# Editing a minibinder against a bacterial BRCT domain-containing protein

The target is a BRCT domain-containing protein from Planctomycetota, possibly just one domain of it. Its site combines a β-sheet surface, the side of a helix and loops bearing acidic side chains.

Target sequence: MKRKKTYGFSVVLTARSLSAEECDALYEAGCDDGTIVTRNRVTFIAFDRKAESLEQAIRSATANVRAAGFEIVRVEMPALV

Starting binder, a helical miniprotein of 75 residues: SFEEDFEELFELLVQFRRAVHAKDDEKAYEIFAKIIELVKKNPKLKDMVRKNARPHKKVLKKLKKKFGLDLSILQ

This is the structural model for those sequences.
Amino acid sequence: MKRKKTYGFSVVLTARSLSAEECDALYEAGCDDGTIVTRNRVTFIAFDRKAESLEQAIRSATANVRAAGFEIVRVEMPALV
Amino acid sequence: SFEEDFEELFELLVQFRRAVHAKDDEKAYEIFAKIIELVKKNPKLKDMVRKNARPHKKVLKKLKKKFGLDLSILQ
């Protein structure tokens, strides 16, 4: 029996905007379970990542982002309440 | 306001992706139709939609054929 759950969190990038080609690079690197948002010169990817733990979800998502060639500022959790 | 529309679009894009992953074509159509109306109201939102629609081109073509979804606004 699988013990995977879906974890919601956002990964904030150092890039302030992304071209269409850069978005494709993220999707191809495994970020297709995310929504890419650029607003007020901040770019983040809101993930719904299925994984065995929150730690694994974040580690795998950040690895995908870095593999696509992007640097990360921080990881943000949505409001839990 | 523009910020309210932006927030709504973000939520719709998340919901659309979830419907696509669930293979729920009717729901995906309903959500994307709302996305289209929002972009018509606020054309500055078009770029965000185009970027997030790119991984779903095949699904969007299916929705056009099955439900008559008008994809011209993404061009």

All structures and binding effects described here come from computation, and none has been measured in a laboratory.

The binder's helix 1 lies across the strands at target Thr35 and Val37 and reaches target Asp33 and Asp48. Its helix 3 meets the target helix carrying Ala20, Cys23, Asp24 and Tyr27. Each design edits the best binder so far, called the parent, and is compared with it.

## Design 1: H21S

Binder His21, in helix 1, rests against target Asp33. Serine here is predicted to destabilize the complex severely, and no reliable binding arrangement emerges. It may be too short to reach the acidic loop. The parent stays.

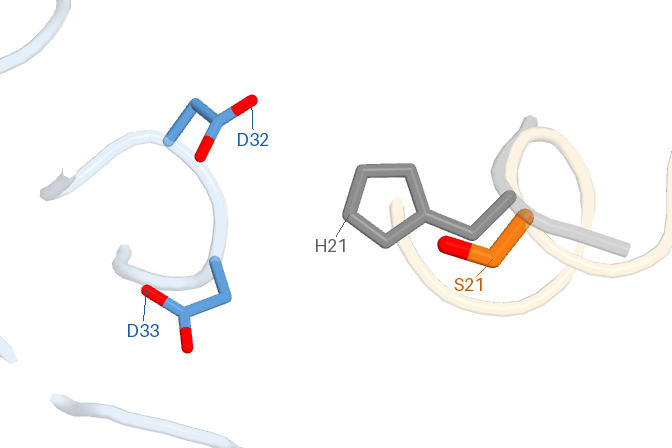
H21S overlaid on the parent's pose, with the old side chain gray, the new one orange, and target Asp32 and Asp33 blue. Throughout, dashed lines are the polar contacts of just the one model drawn; the description keeps to bonds found in a majority of the models.

## Design 2: E3K

Binder Glu3, early in helix 1, only grazes target Arg39. Reversing its charge leaves predicted affinity essentially unchanged. The lysine lies against that arginine, where like charges may offset the closer contact, and the edit is not kept.

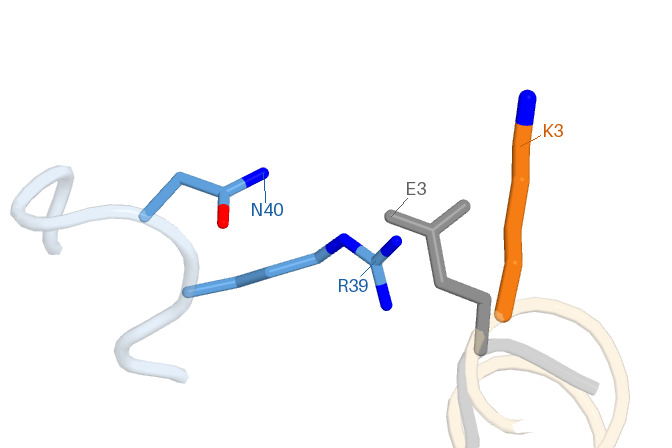
E3K beside target Arg39 and Asn40.

## Design 3: R17Y/M48I/R54E

Binder Arg17, in helix 1, hydrogen-bonds to target Thr35 and the Asp33 backbone and forms a salt bridge with target Asp48. In helix 3, binder Met48 touches target Val37, while binder Arg54 touches target Ala20 and pairs with Asp24.

Predicted affinity falls sharply, and the binder cannot be placed with confidence. Lost charge pairing is a plausible cause, though the edits cannot be judged separately.

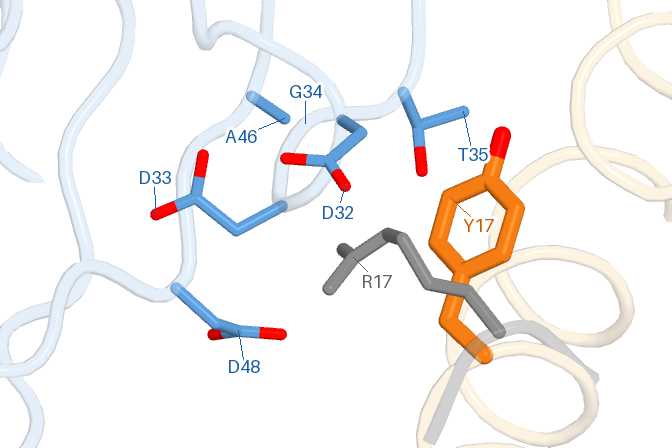
R17Y superimposed on the parent's pose near target Asp33, Thr35 and Asp48.

## Design 4: H21Y/K51Y/N52F

Binder His21 contacts target Asp33. In helix 3, binder Lys51 touches target Cys23 and hydrogen-bonds to the Leu18 backbone, and binder Asn52 hydrogen-bonds to target Tyr27 and the Ile36 backbone.

The predicted effect is strongly negative, with no dependable model of the complex. Aromatic rings may crowd these positions and remove polar bonds.

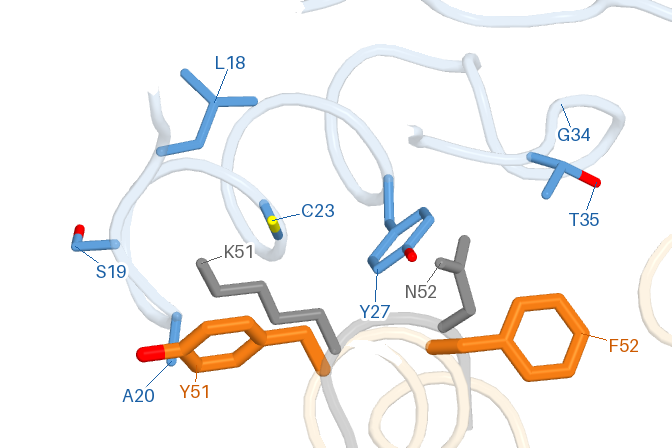
K51Y and N52F overlaid on the parent's pose near target Leu18, Cys23 and Tyr27.

## Design 5: F6E/H21Q/H56K

Binder Phe6, in helix 1, covers target Val37 and Arg39, and binder His21 meets target Asp33. His56, in a binder loop, has no lasting target contact.

Together the edits are predicted to diminish binding, so the parent stays. The glutamate keeps target Arg39 but loses Val37, the glutamine brushes target Asp32 and Asp33, and the lysine just reaches Asp32. Binder Phe10 also leaves target Thr35, and the backbone of binder Lys51 loses its bond to target Tyr27. Reduced hydrophobic burial may contribute.

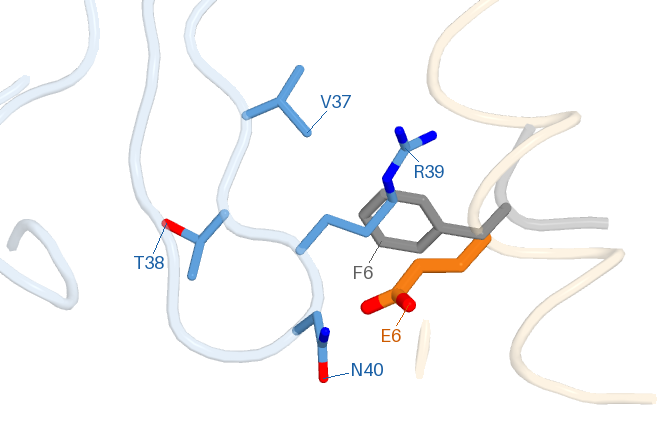
F6E beside target Val37 and Arg39.

## Design 6: V14I/R17D/M48L

Binder Val14 sits on target Thr35, binder Arg17 links target Asp33, Thr35 and Asp48, and binder Met48 touches target Val37. This combination is expected to reduce affinity greatly, and the binder's position becomes uncertain. Two edits are conservative, so the likeliest cause, though unproven, is the aspartate facing an acidic patch.

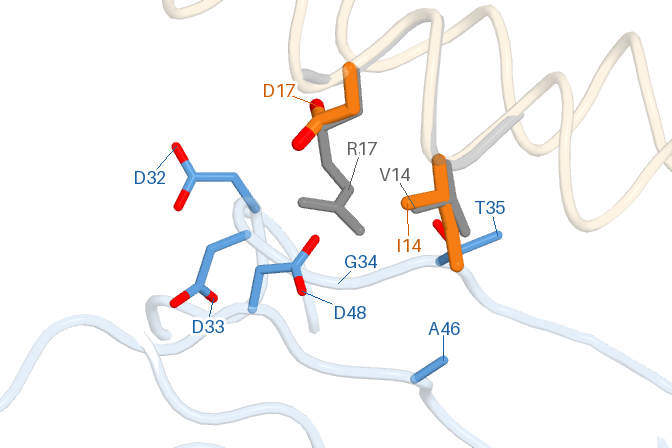
R17D and V14I laid onto the parent's pose near target Asp33, Thr35 and Asp48.

## Design 7: F6E/L13Y/R17L

All three edits lie in helix 1, where binder Phe6 covers target Val37 and Arg39, binder Leu13 touches target Thr35, and binder Arg17 engages the acidic patch. Predicted affinity falls steeply, and no convincing complex forms. The helix probably loses hydrophobic and polar anchoring at once.

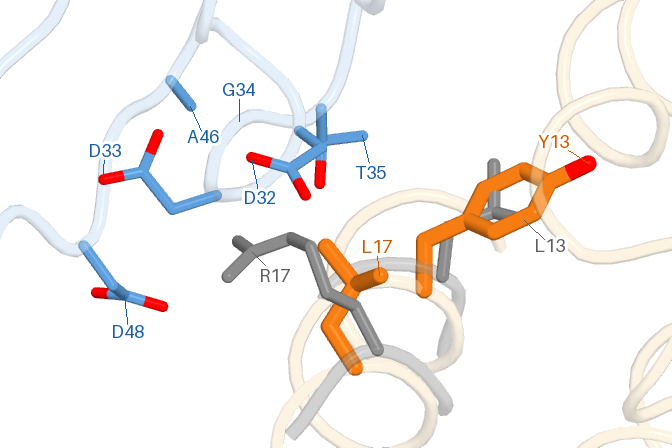
R17L and L13Y overlaid on the parent's pose near target Asp33, Thr35 and Asp48.

## Design 8: H21Q

Binder His21, against target Asp33, now becomes glutamine with no accompanying edit. This is predicted to stabilize the complex, and the design becomes the parent.

The glutamine only skims target Asp32 and Asp33, so contacts do not readily explain the gain. A flexible polar side chain with more reach than serine may suit this edge. The loss in design 5 therefore seems to come from F6E, H56K or both.

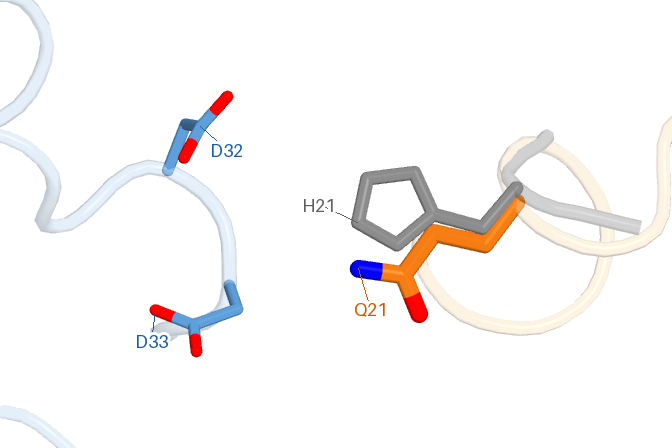
H21Q beside target Asp32 and Asp33.

## Design 9: L9A/A33K/D70P

Binder Leu9 in helix 1, Ala33 in helix 2 and Asp70 in a loop make no persistent contact with the target. Changing them together is predicted to boost binding, and all three edits are carried forward.

The new residues also stay off the target, while binder Leu13 loses its contact with target Thr35. The gain may come from the binder's own fold or from a more positive charge near an acidic site, but no single edit can be credited.

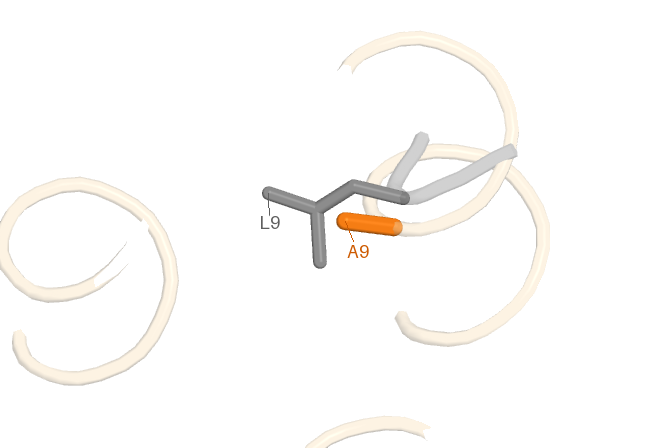
L9A, with no target residue close enough to be drawn.

## Design 10: F2Y

Binder Phe2, at the start of helix 1, leans on target Arg39 in this parent. The predicted effect of adding a hydroxyl is neutral, and the parent stays. The tyrosine makes no stable target contact, and target Arg39 switches its salt bridge from binder Glu3 to Glu7, suggesting an adaptable edge.

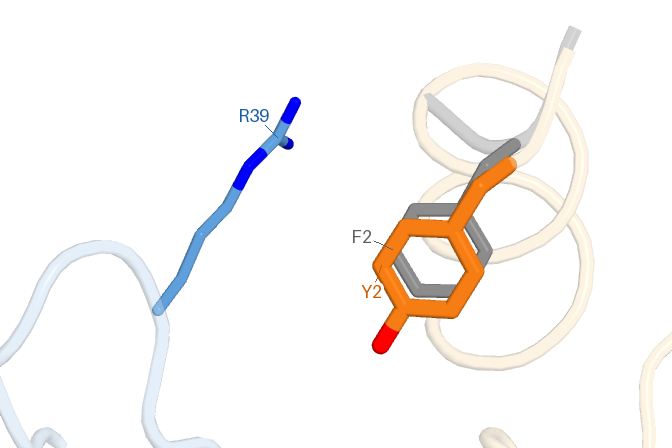
F2Y near target Arg39.

## Design 11: N52E

Binder Asn52 nestles against target Thr35 and Ile36, hydrogen-bonding to the Ile36 backbone and to target Tyr27. Glutamate is predicted to destabilize the complex greatly.

It retains those contacts, and binder Glu7 gains a salt bridge to target Arg39. However, binder Phe2, Met48 and Lys51 lose their packing against target Arg39, Val37 and Cys23, respectively. The longer side chain may displace its neighbours, and partly burying a charge is probably costly.

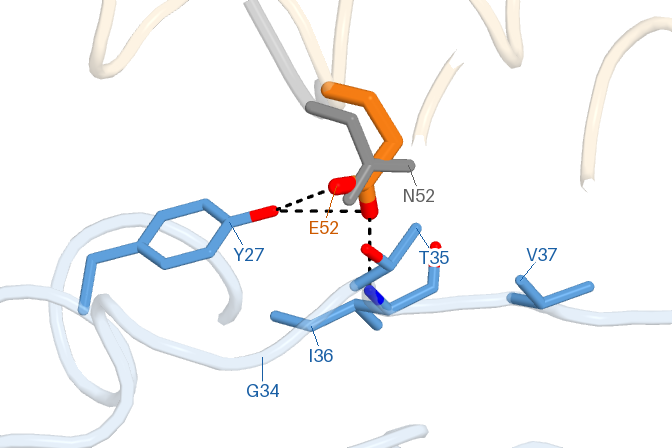
N52E among target Tyr27, Thr35 and Ile36.

## Design 12: R17T

Binder Arg17 stretches past target Gly34, bonding to Asp33, Thr35 and Asp48. With threonine as the only edit, predicted affinity falls sharply.

The threonine still touches target Asp33 but makes none of the polar bonds, and binder Met48 leaves target Val37. New contacts, including a hydrogen bond from binder Gln21 to the target Asp48 backbone, apparently cannot replace arginine's reach and charge.

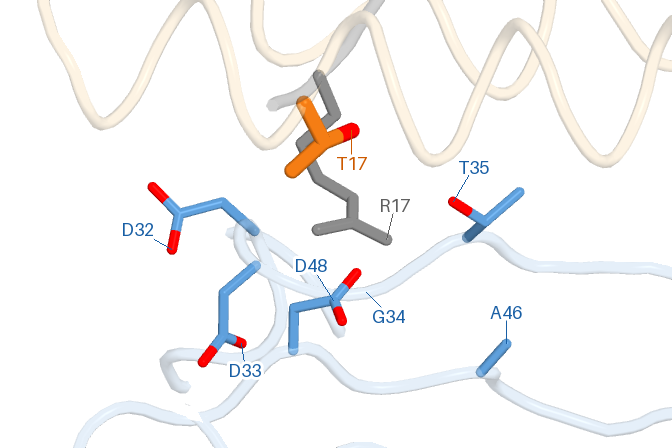
R17T facing target Asp33, Thr35 and Asp48.

## Design 13: K51W

Binder Lys51 lies on target Cys23 and hydrogen-bonds to the target Leu18 backbone, while its own backbone bonds to target Tyr27. Tryptophan is expected to reduce affinity by a large margin.

The contacts with target Cys23 and Tyr27 survive, but the bond to Leu18 disappears. Binder Arg54 and Phe2 also lose packing against target Asp24 and Arg39, respectively. The spot seems to suit a slender chain tipped with a hydrogen-bond donor.

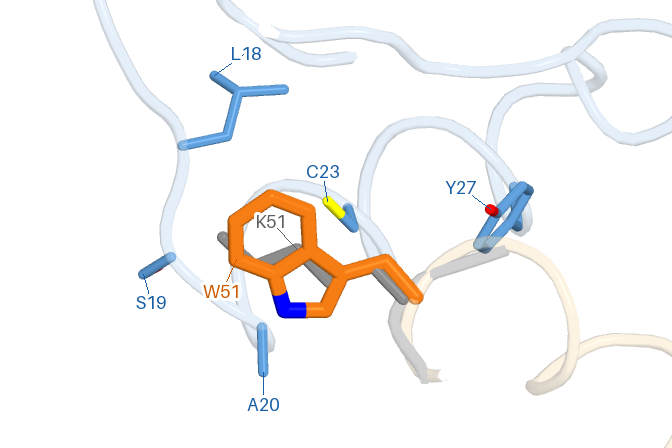
K51W near target Leu18, Cys23 and Tyr27.

## Design 14: R17E/R54I/P55V

Binder Arg17 and Arg54 form salt bridges with target Asp48 and Asp24, respectively, and binder Pro55, just past helix 3, rests on target Tyr27. The edits are predicted to diminish binding drastically, leaving no trustworthy placement. Removing both arginines and adding an acid probably spoils the charge match.

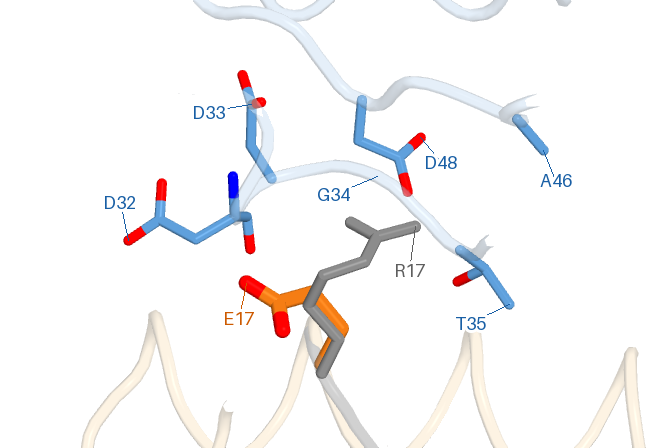
R17E superimposed on the parent's pose near target Asp32, Asp33 and Asp48.

## Design 15: F2A/F10T/N52T

Binder Phe2 touches target Arg39, binder Phe10 covers target Thr35, Val37 and Ala46, and binder Asn52 bonds to target Tyr27 and Ile36. The predicted effect is large and negative.

The alanine is out of contact, binder Thr10 touches only target Phe44, and binder Thr52 keeps only the bond to the target Ile36 backbone. Binder Phe6 and Lys51 lose contacts too. The smaller side chains likely leave the interface underfilled.

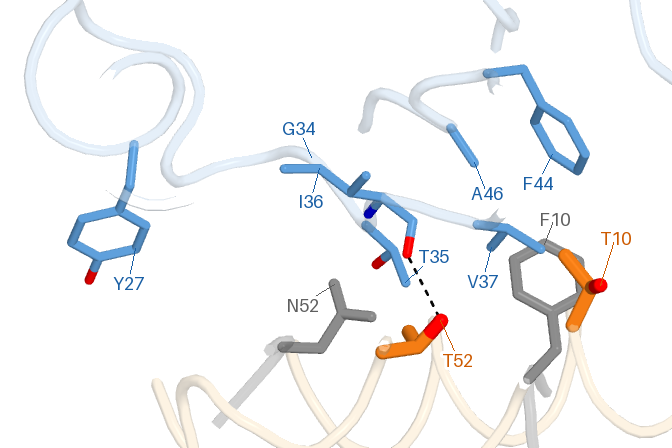
N52T and F10T near target Tyr27, Ile36, Val37 and Phe44.

## Design 16: R50Y

Binder Arg50, in helix 3, has no sustained contact with the target. Tyrosine is expected to enhance affinity, and this design becomes the parent.

The ring only brushes target Ala20, while binder Arg54 loses packing against target Asp24 but keeps the salt bridge. These small shifts do not clearly explain the gain.

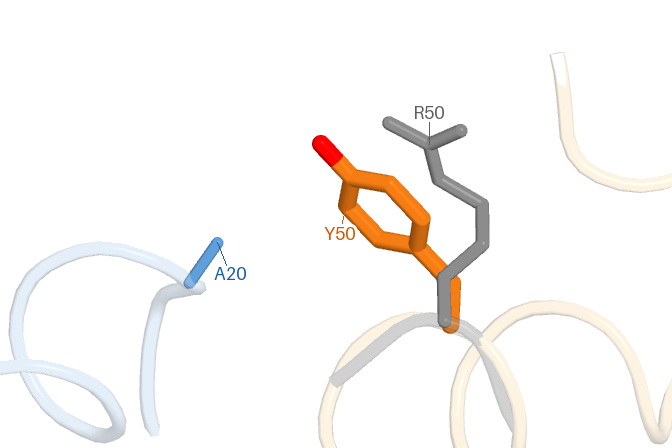
R50Y near target Ala20.

## Design 17: R17V

Binder Arg17 still ties together target Asp33, Thr35 and Asp48. Valine is predicted to destabilize the complex severely, and the binder finds no well-defined position. A short, nonpolar side chain presumably cannot sustain that polar network.

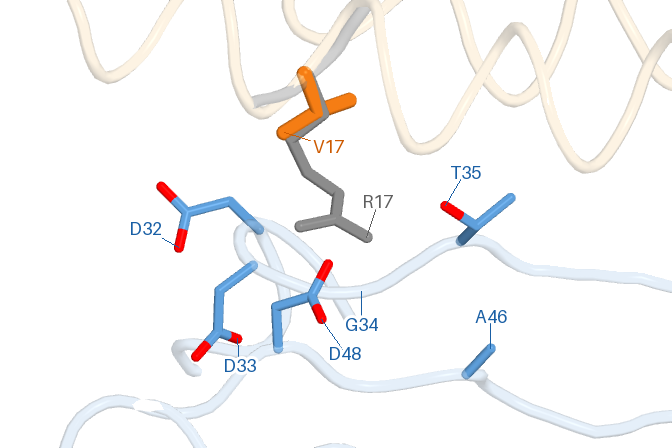
R17V laid onto the parent's pose near target Asp33, Thr35 and Asp48.

## Design 18: F6E/I35L/A53V

Binder Phe6 lies over target Val37 and Arg39, whereas binder Ile35 in helix 2 and Ala53 in helix 3 make no regular target contact. Predicted affinity falls far below the parent's.

The glutamate gains a salt bridge with target Arg39 but gives up Val37, and the other new residues remain off the target. Binder Val14 and Asn52 lose target Thr35, and binder Lys51 loses its bond to target Tyr27. An exposed ion pair may be a poor substitute for aromatic packing, although the other edits could also disturb the fold.

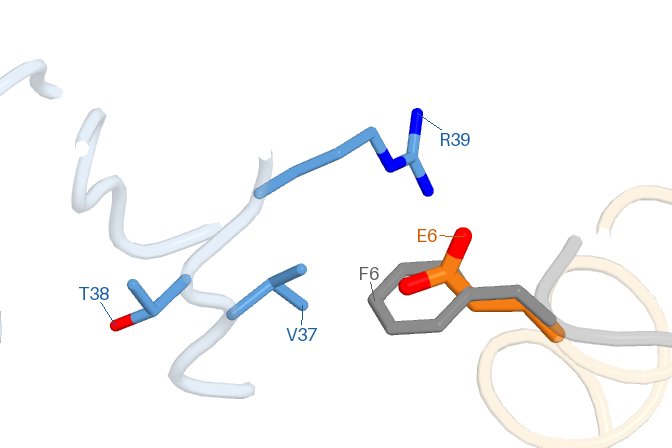
F6E beside target Val37, Thr38 and Arg39.

## The best design

Design 16 is the best overall, carrying L9A/H21Q/A33K/R50Y/D70P. Its interface is modelled with confidence, and its predicted affinity is far above that of the starting binder.

Final sequence: SFEEDFEEAFELLVQFRRAVQAKDDEKAYEIFKKIIELVKKNPKLKDMVYKNARPHKKVLKKLKKKFGLPLSILQ

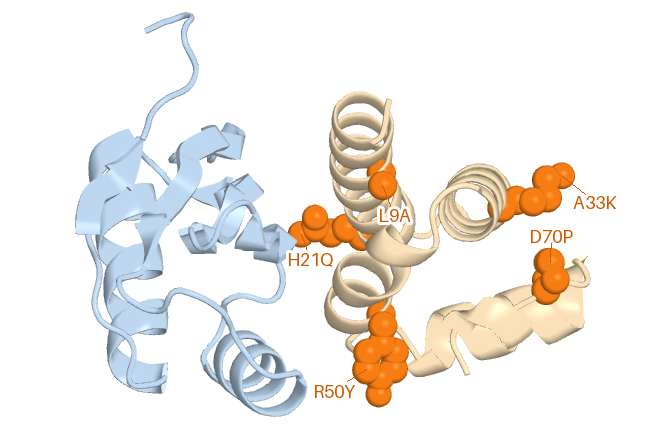
The final complex, with the target pale blue, the binder pale orange and side chains that differ from the start as orange spheres.

## What this target wants from a binder

On binder helix 1, the predictions favor arginine at position 17, bonding to target Asp33, Thr35 and Asp48, with binder Arg18 also pairing with that last aspartate. They favor hydrophobic cover from binder Phe6, Phe10, Val14 and Met48 over the strand bearing target Thr35 and Val37, although these positions were edited only in combinations.

On helix 3, they favor lysine at 51 to reach the target Leu18 backbone and a compact, neutral asparagine at 52 to bridge target Tyr27 and Ile36. Binder Arg54 against target Asp24 and binder Pro55 against target Tyr27 complete the interface, though neither was tested alone.

The predictions disfavor shortening binder Arg17 or removing its charge, serine at 21, a bulky ring at 51, an acid at 52 and probably an acid at 6. They favor keeping the central contacts intact and editing at or beyond the rim, as with glutamine at 21 and tyrosine at 50.